The target is a DUF3152 domain-containing protein from Actinomycetota.

Target sequence: MKSSGKFDNTTLNLNAAGSSGTLRTYTVRTETSSGLDANKVAAQIAAVLNDPRSWTGKGSVRFALVAEPAKASFTITLASPVTAAKSCAITSGTCLVGTEVVLDALAWKNTAATYGSDAAGWQSYLVNHGVGTALGKKPANCAKAGKPAPVMMAQQATLGGCAANAWPYP

Starting nanobody, numbered sequentially along its chain: QVQLQESGGGLVQAGGSLRLSCAASGTLVSIDSSGWYRQAPGKEREFVATIDSSGRTVYADSVKGRFTISRDNAKNTVYLQMNSLKPEDTAVYYCAVRPVSDYRTVYWGQGTQVTVSS

The two are predicted to dock like this:
Amino acid sequence: MKSSGKFDNTTLNLNAAGSSGTLRTYTVRTETSSGLDANKVAAQIAAVLNDPRSWTGKGSVRFALVAEPAKASFTITLASPVTAAKSCAITSGTCLVGTEVVLDALAWKNTAATYGSDAAGWQSYLVNHGVGTALGKKPANCAKAGKPAPVMMAQQATLGGCAANAWPYP
Amino acid sequence: QVQLQESGGGLVQAGGSLRLSCAASGTLVSIDSSGWYRQAPGKEREFVATIDSSGRTVYADSVKGRFTISRDNAKNTVYLQMNSLKPEDTAVYYCAVRPVSDYRTVYWGQGTQVTVSS
């Protein structure tokens, strides 16, 4: 995947689910060289963040997608590996730089072996893990074999005996 | 606090090789992800290579095929093997580390000089 250094921002505005919790506005952009459609990706990310299994599921936080970057409290950026490395210094499929959640666009397009054929599950994991870092959530490991892996666990290489899991509240 | 110590720099002839090391120290230090950057005189710091917790590597185009990043988790040490060195590789090389305990923070080493003579 080539690095263009240029981005398409979503044009979508989508309300947060529910009425309780701190409202976090965000926007989504995709690097033009990634081949990802910014609106398709943004709609998918919004569906994940509004799911009751996501971080909103305990009523402490809600997520509204905004088209205007100036109105966003954080940005989710899908970037090529080279662009992501320039921003993050280092990445594990996701990183946080200030208020920017950087998702590796190559990882987005290539389901990790630990998720098998579940591309949607893998992409949901990347979203929830990346946003978890913006919420200040700490890394985690598999606590008990056979149980769902914590969403804050790095899941691309191994699950440590846990089952693949994309959700903070499965 | 994490402290980083680079070593292995020096003067080398064009076409030669060097291996840089970056040792992380501190109580209960464990490296989540790491990378190498370089800064030539009068230029901005530029990305060289990164390696993440799964062992996935990314390289700048200018070094791809010549440089190899690796890590030894038991020693909390990151390496940069630099082969087929060119005068344009002359720079101060910095390691960067994101520790497991504070993966939101990037720590930088003091830098090590690499000079490649023609």

All structures and binding effects here come from computation, not measurement.

## R104S

Before I order the binder's CDR3 mutation R104S, does it hurt binding?

Result: No, it is predicted to help, and this mutant becomes the current lead. R104 only grazes target L96, T133 and G136, and serine makes no lasting contact. Little is given up, but the contacts do not explain the gain.

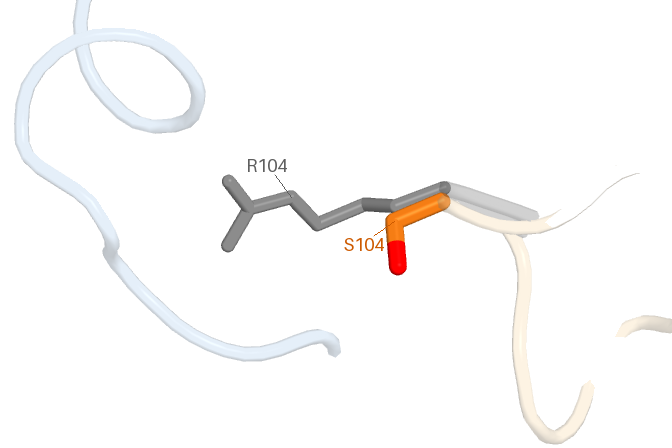
R104S, with the old binder overlaid on the new pose, shows the old side chain in gray and the new in orange, while target residues, otherwise blue, are too distant to appear. The close-ups each come from a single predicted structure, whose polar contacts are dashed; the discussion ignores those that don't recur across predictions.

## D32N and R56G

I'm worried that D32N in CDR1 with R56G in CDR2 might wreck binding. Should I be?

Result: Yes, binding is predicted to worsen, so the lead stays. In the lead, D32 hydrogen-bonds to target S92 and R56 rests against target L106. The mutant cannot be placed reliably. Losing either the aspartate's charge or the arginine's reach could be responsible.

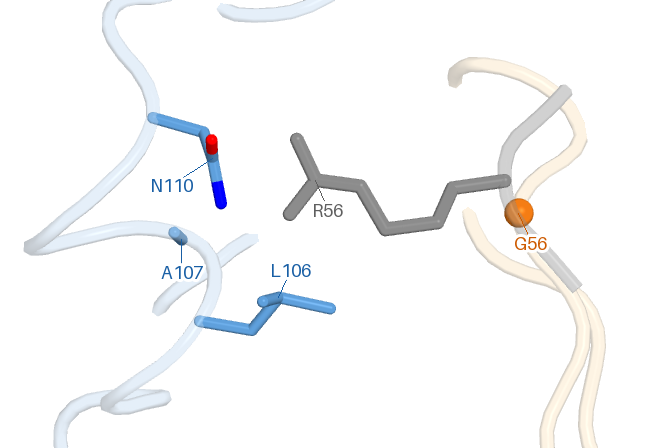
R56G is shown with target L106, A107 and N110.

## R98Y and Y103R

Do R98Y and Y103R, both in CDR3, improve binding, or are they a liability?

Result: They are a serious predicted liability and are dropped. Beforehand, R98 brushes target I90 and S92, while Y103 lies against target H129 and P139. The mutant's position is uncertain. Arginine may be a poor substitute for the ring's flat surface, though either mutation could carry the cost.

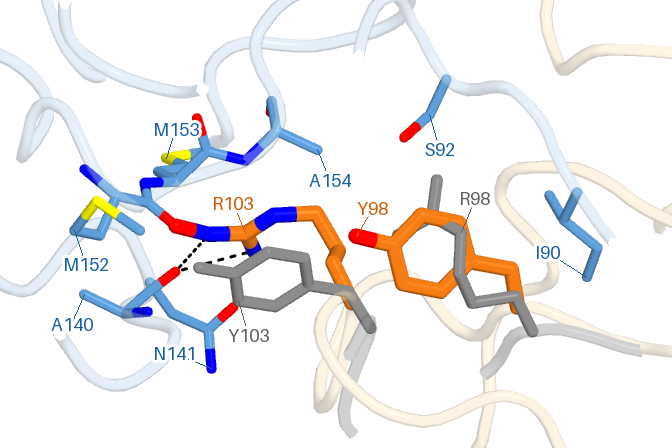
R98Y and Y103R appear with target residues including I90, S92 and M152.

## D52K and S53I

D52K plus S53I in CDR2: good idea or bad idea?

Result: Bad idea; modelled binding drops sharply, and the lead stands. D52 has only slight contact with target T91, as S53 does with target Q156 and A157. Reversing a charge beside a new branched side chain might disturb the loop, but no dependable arrangement emerges to show how.

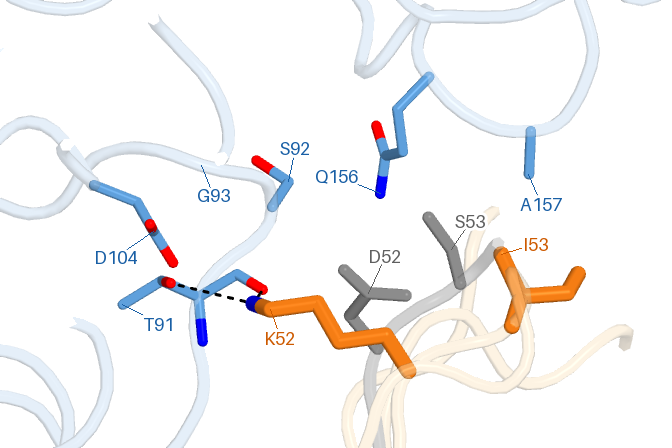
D52K and S53I appear with target residues including T91, Q156 and A157.

## Y103W and V106Y

If the CDR3 mutations Y103W and V106Y were the only differences from the current lead, would binding remain the same?

Result: Yes, it is expected to stay about the same, and neither is kept. Tryptophan retains the tyrosine's contacts with target H129 and P139 and adds T91 and M152. Y106 keeps the valine's contact with target A89, hydrogen-bonds to its backbone and reaches C88. Binder D32 and S33 gain hydrogen bonds to target T91, and binder T50 replaces Y37 against target A89. Extra contacts need not mean stronger predicted binding.

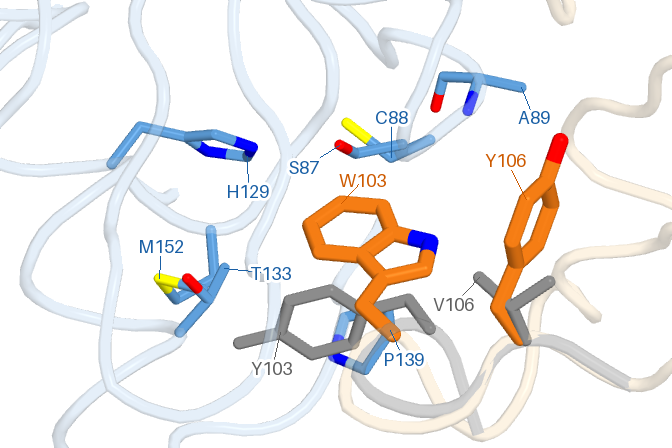
Y103W and V106Y appear with target C88, A89, H129, P139 and M152, the old binder overlaid on the new pose.

## D32S and S53E

Before I order D32S in CDR1 with S53E in CDR2, do they hurt binding?

Result: No, they are predicted to help, and both enter the lead. Binder position 32 switches its hydrogen bond from target S92 to T91. Where S53 skimmed target Q156 and A157, the longer glutamate lies along T91 and S92 and hydrogen-bonds to the S92 backbone.

The binder also shifts: its S33 bonds to target T91, its R98 bonds to the target A89 backbone, and its Y103 meets T91, while its Y37 stops pressing against A89. Together the mutations seem to suit this target loop's hydroxyl and backbone groups.

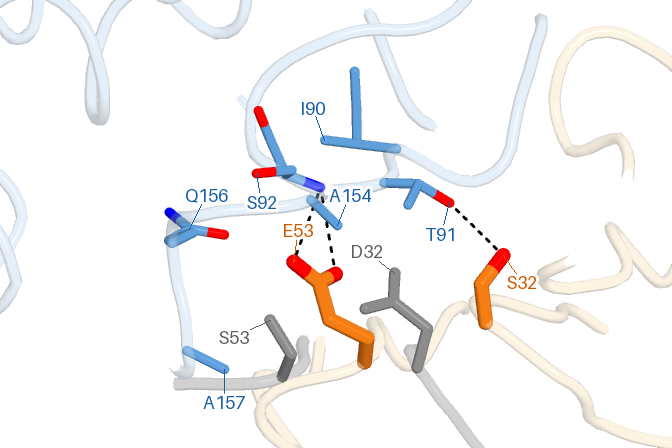
D32S and S53E appear with target residues including T91, S92, Q156 and A157.

## S34D and R98K

Should I worry that S34D in CDR1 and R98K in CDR3 might spoil binding?

Result: Yes, computed binding weakens, and neither is adopted. Lysine preserves the arginine's hydrogen bond to the target A89 backbone. S34 lightly touches A89, whereas aspartate finds no stable partner on the target. An unpaired charge near the interface may be costly, but the contacts do not settle the cause.

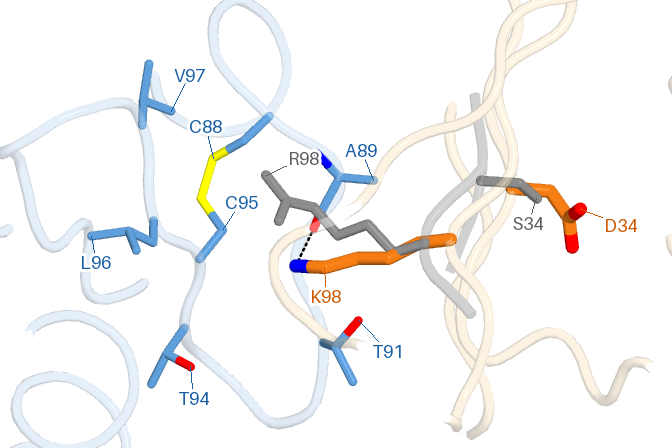
S34D and R98K appear with target residues including C88, A89 and T91.

## T50V and S54I

Are T50V and S54I in CDR2 an improvement or a liability?

Result: They improve predicted binding and join the lead. Binder position 50 moves from target A89 to I90, and isoleucine settles against target Q156 and A157, which serine scarcely reached. Added nonpolar contact may outweigh the loss of binder S32's hydrogen bond to target T91, though neither mutation can be credited alone.

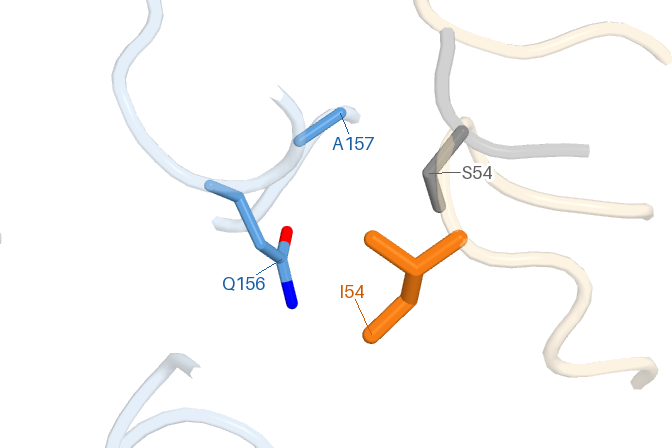
S54I is shown with target Q156 and A157.

## I54G and A96M

I54G in CDR2 with A96M in CDR3: good idea or bad idea?

Result: Good idea; predicted affinity rises, and this mutant takes the lead. Glycine gives up the isoleucine's fit against target Q156 and A157, leaving a faint touch on A157. A96 met target I90, while methionine meets A89. Binder S33 now nestles against A89 and bonds to its backbone, and binder S32 regains its bond to target T91. A closer fit to this loop may matter more than bulk at binder position 54.

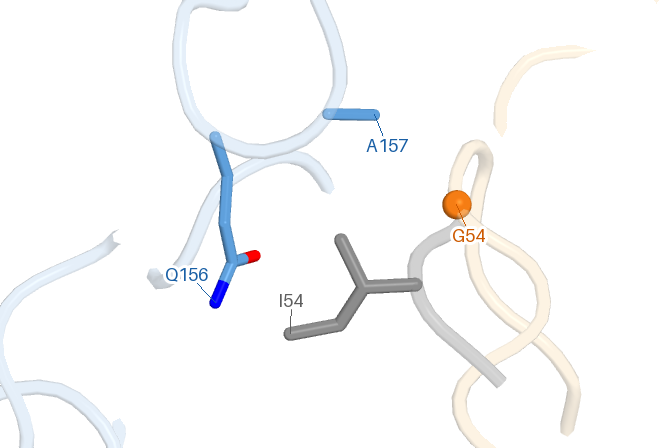
I54G is shown with target Q156 and A157.

## S104R

If S104R in CDR3 were the only change to the current lead, would binding remain the same?

Result: Yes, roughly so in the prediction, and the lead keeps serine. Serine has no persistent contact, while arginine leans on target L96 and G136. Since removing arginine helped earlier, its effect seems to depend on the surrounding design.

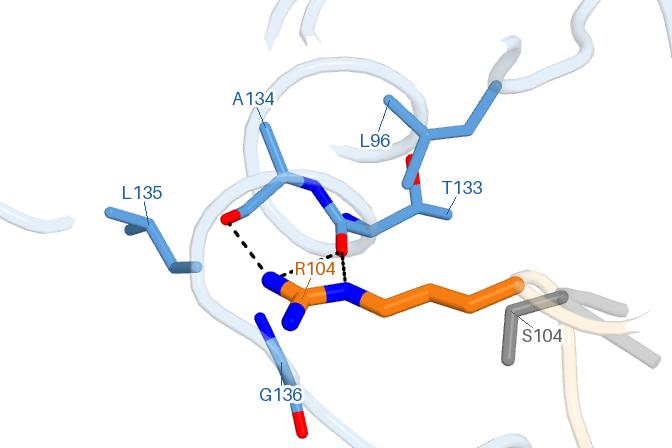
S104R appears with target residues including L96, T133 and G136.

## E53Y and R98Y

Before E53Y in CDR2 and R98Y in CDR3 go on the order sheet, do they hurt binding?

Result: Yes, predicted binding suffers badly, and both are discarded. In the lead, E53 lies against target T91 and S92 and bonds to the S92 backbone, while R98 bonds to the target A89 backbone. The mutant has no trustworthy placement. Rigid rings may be unable to reproduce the bonds these flexible side chains make.

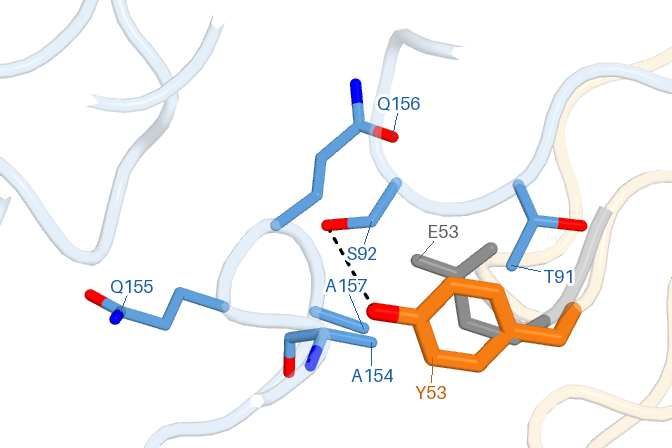
E53Y appears with target residues including T91, S92 and Q156.

## S101G and D102G

I'm worried about S101G and D102G in CDR3. Should I be?

Result: Yes, binding is predicted to worsen greatly, so the lead is unchanged. Binder position 101 grazes target P139 either way, while D102's light contact with target K138 and P139 disappears. Binder Y103 gains a hydrogen bond to target H129, but binder S32 and E53 lose theirs to target T91 and S92, and binder S33 loses its snug fit against target A89. Adjacent glycines may loosen CDR3 and unsettle the wider interface.

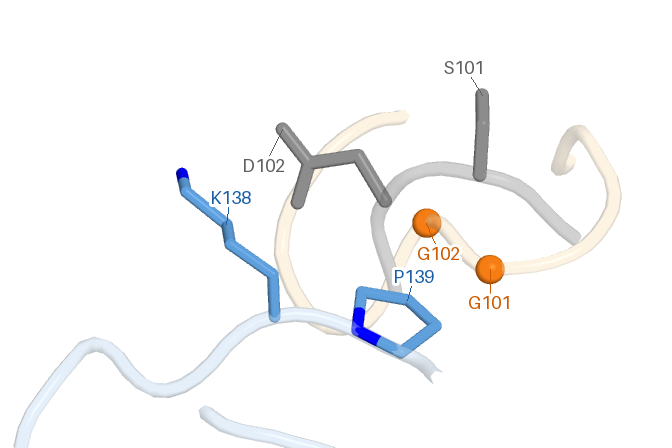
S101G and D102G are shown with target K138 and P139.

## V50T and S104R

Does V50T in CDR2 with S104R in CDR3 improve binding, or is the pair a liability?

Result: It improves modelled binding, and both reversions enter the lead. Valine contacts target A85 and A89, whereas threonine keeps only A89. Arginine replaces an unengaged serine and hydrogen-bonds to the target T133 backbone, while binder F47 loses contact with target V82. S104R alone was neutral on the same lead, which points to V50T, either by itself or in partnership with arginine.

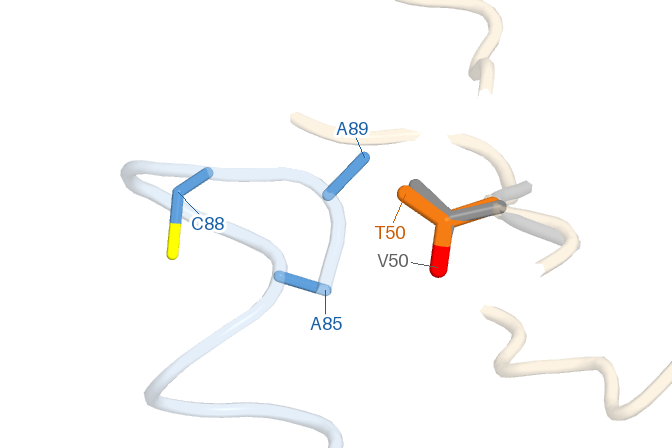
V50T is shown with target A85, C88 and A89.

## R56Y and M96A

R56Y in CDR2 plus M96A in CDR3: good idea or bad idea?

Result: Bad idea; computed binding falls steeply, and neither is retained. In the lead, R56 rests on target Q156 and M96 on target A89. The mutant's contacts cannot be read with confidence. Alanine may leave a gap, or tyrosine may fit poorly where arginine could bend.

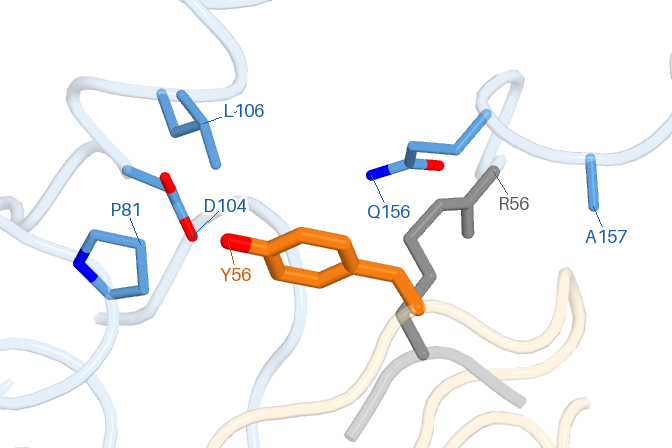
R56Y appears with target residues including P81, D104 and Q156.

## S33W and R56N

With only S33W in CDR1 and R56N in CDR2 changed from the current lead, would binding remain the same?

Result: No, it is expected to decrease greatly, and the lead holds. S33 sits against target A89 and hydrogen-bonds to its backbone and to T91, while R56 contacts target Q156. No convincing complex emerges for the mutant. Tryptophan plausibly crowds a site suited to a small hydroxyl, though shortening binder residue 56 may contribute.

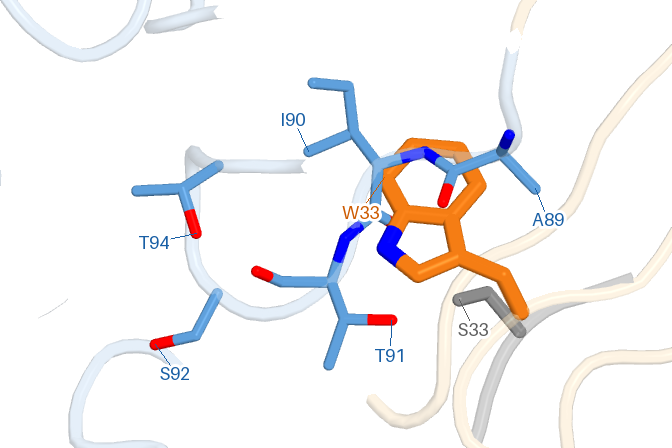
S33W appears with target residues including A89, I90 and T91, the mutant overlaid on the earlier design's pose.

## Y103I

Before I order Y103I in CDR3, does it hurt binding?

Result: Yes, predicted binding suffers, so tyrosine stays. Y103 contacts target H129, T133, P139 and M152 and hydrogen-bonds to the M152 backbone. Isoleucine keeps only T133 and P139, and a new contact between binder R104 and target G136 does not compensate. This site appears to reward the ring's breadth and reach.

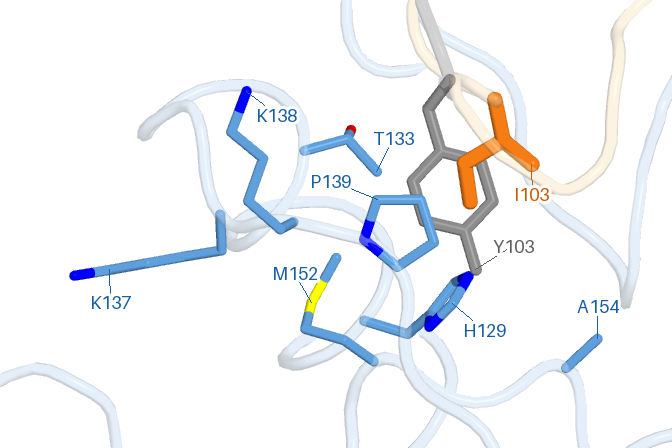
Y103I appears with target residues including H129, T133, P139 and M152.

## What does this target want from a binder?

The best design is the lead produced by V50T and S104R. It differs from the start by D32S, S53E, S54G and A96M, and is predicted to bind far better, with a confidently modelled interface.

Final sequence: QVQLQESGGGLVQAGGSLRLSCAASGTLVSISSSGWYRQAPGKEREFVATIDEGGRTVYADSVKGRFTISRDNAKNTVYLQMNSLKPEDTAVYYCMVRPVSDYRTVYWGQGTQVTVSS

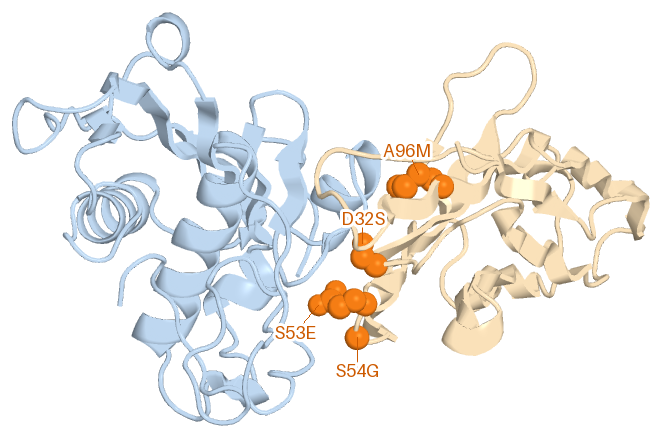
The whole final complex shows the target in pale blue and the binder in pale orange, with side chains that differ from the start as orange spheres.

The predictions favor a close, hydrogen-bonded fit to the target loop from A89 to S92. The binder supplies small hydroxyl side chains at 32 and 33, glutamate at 53 and arginine at 98 for backbone bonds, and T50 and M96 against target A89. Its framework residues Y37 and F47, along with V58, hold the neighboring target helix around A85, and its R56 rests on target Q156.

In CDR3, the predictions favor an aromatic residue at 103 against target H129, P139 and M152: tyrosine serves, and tryptophan is tolerated alongside V106Y. Binder D102 forms a salt bridge with target K138, and binder R104 bonds to the target T133 backbone, although arginine's value there depends on context.

The predictions disfavor isoleucine at binder position 103. They also argue against bulk at 33, tyrosine at 53, replacing R56 or R98, D52K with S53I, and glycines at 101 and 102, though these warnings all come from paired mutations whose separate effects are unknown.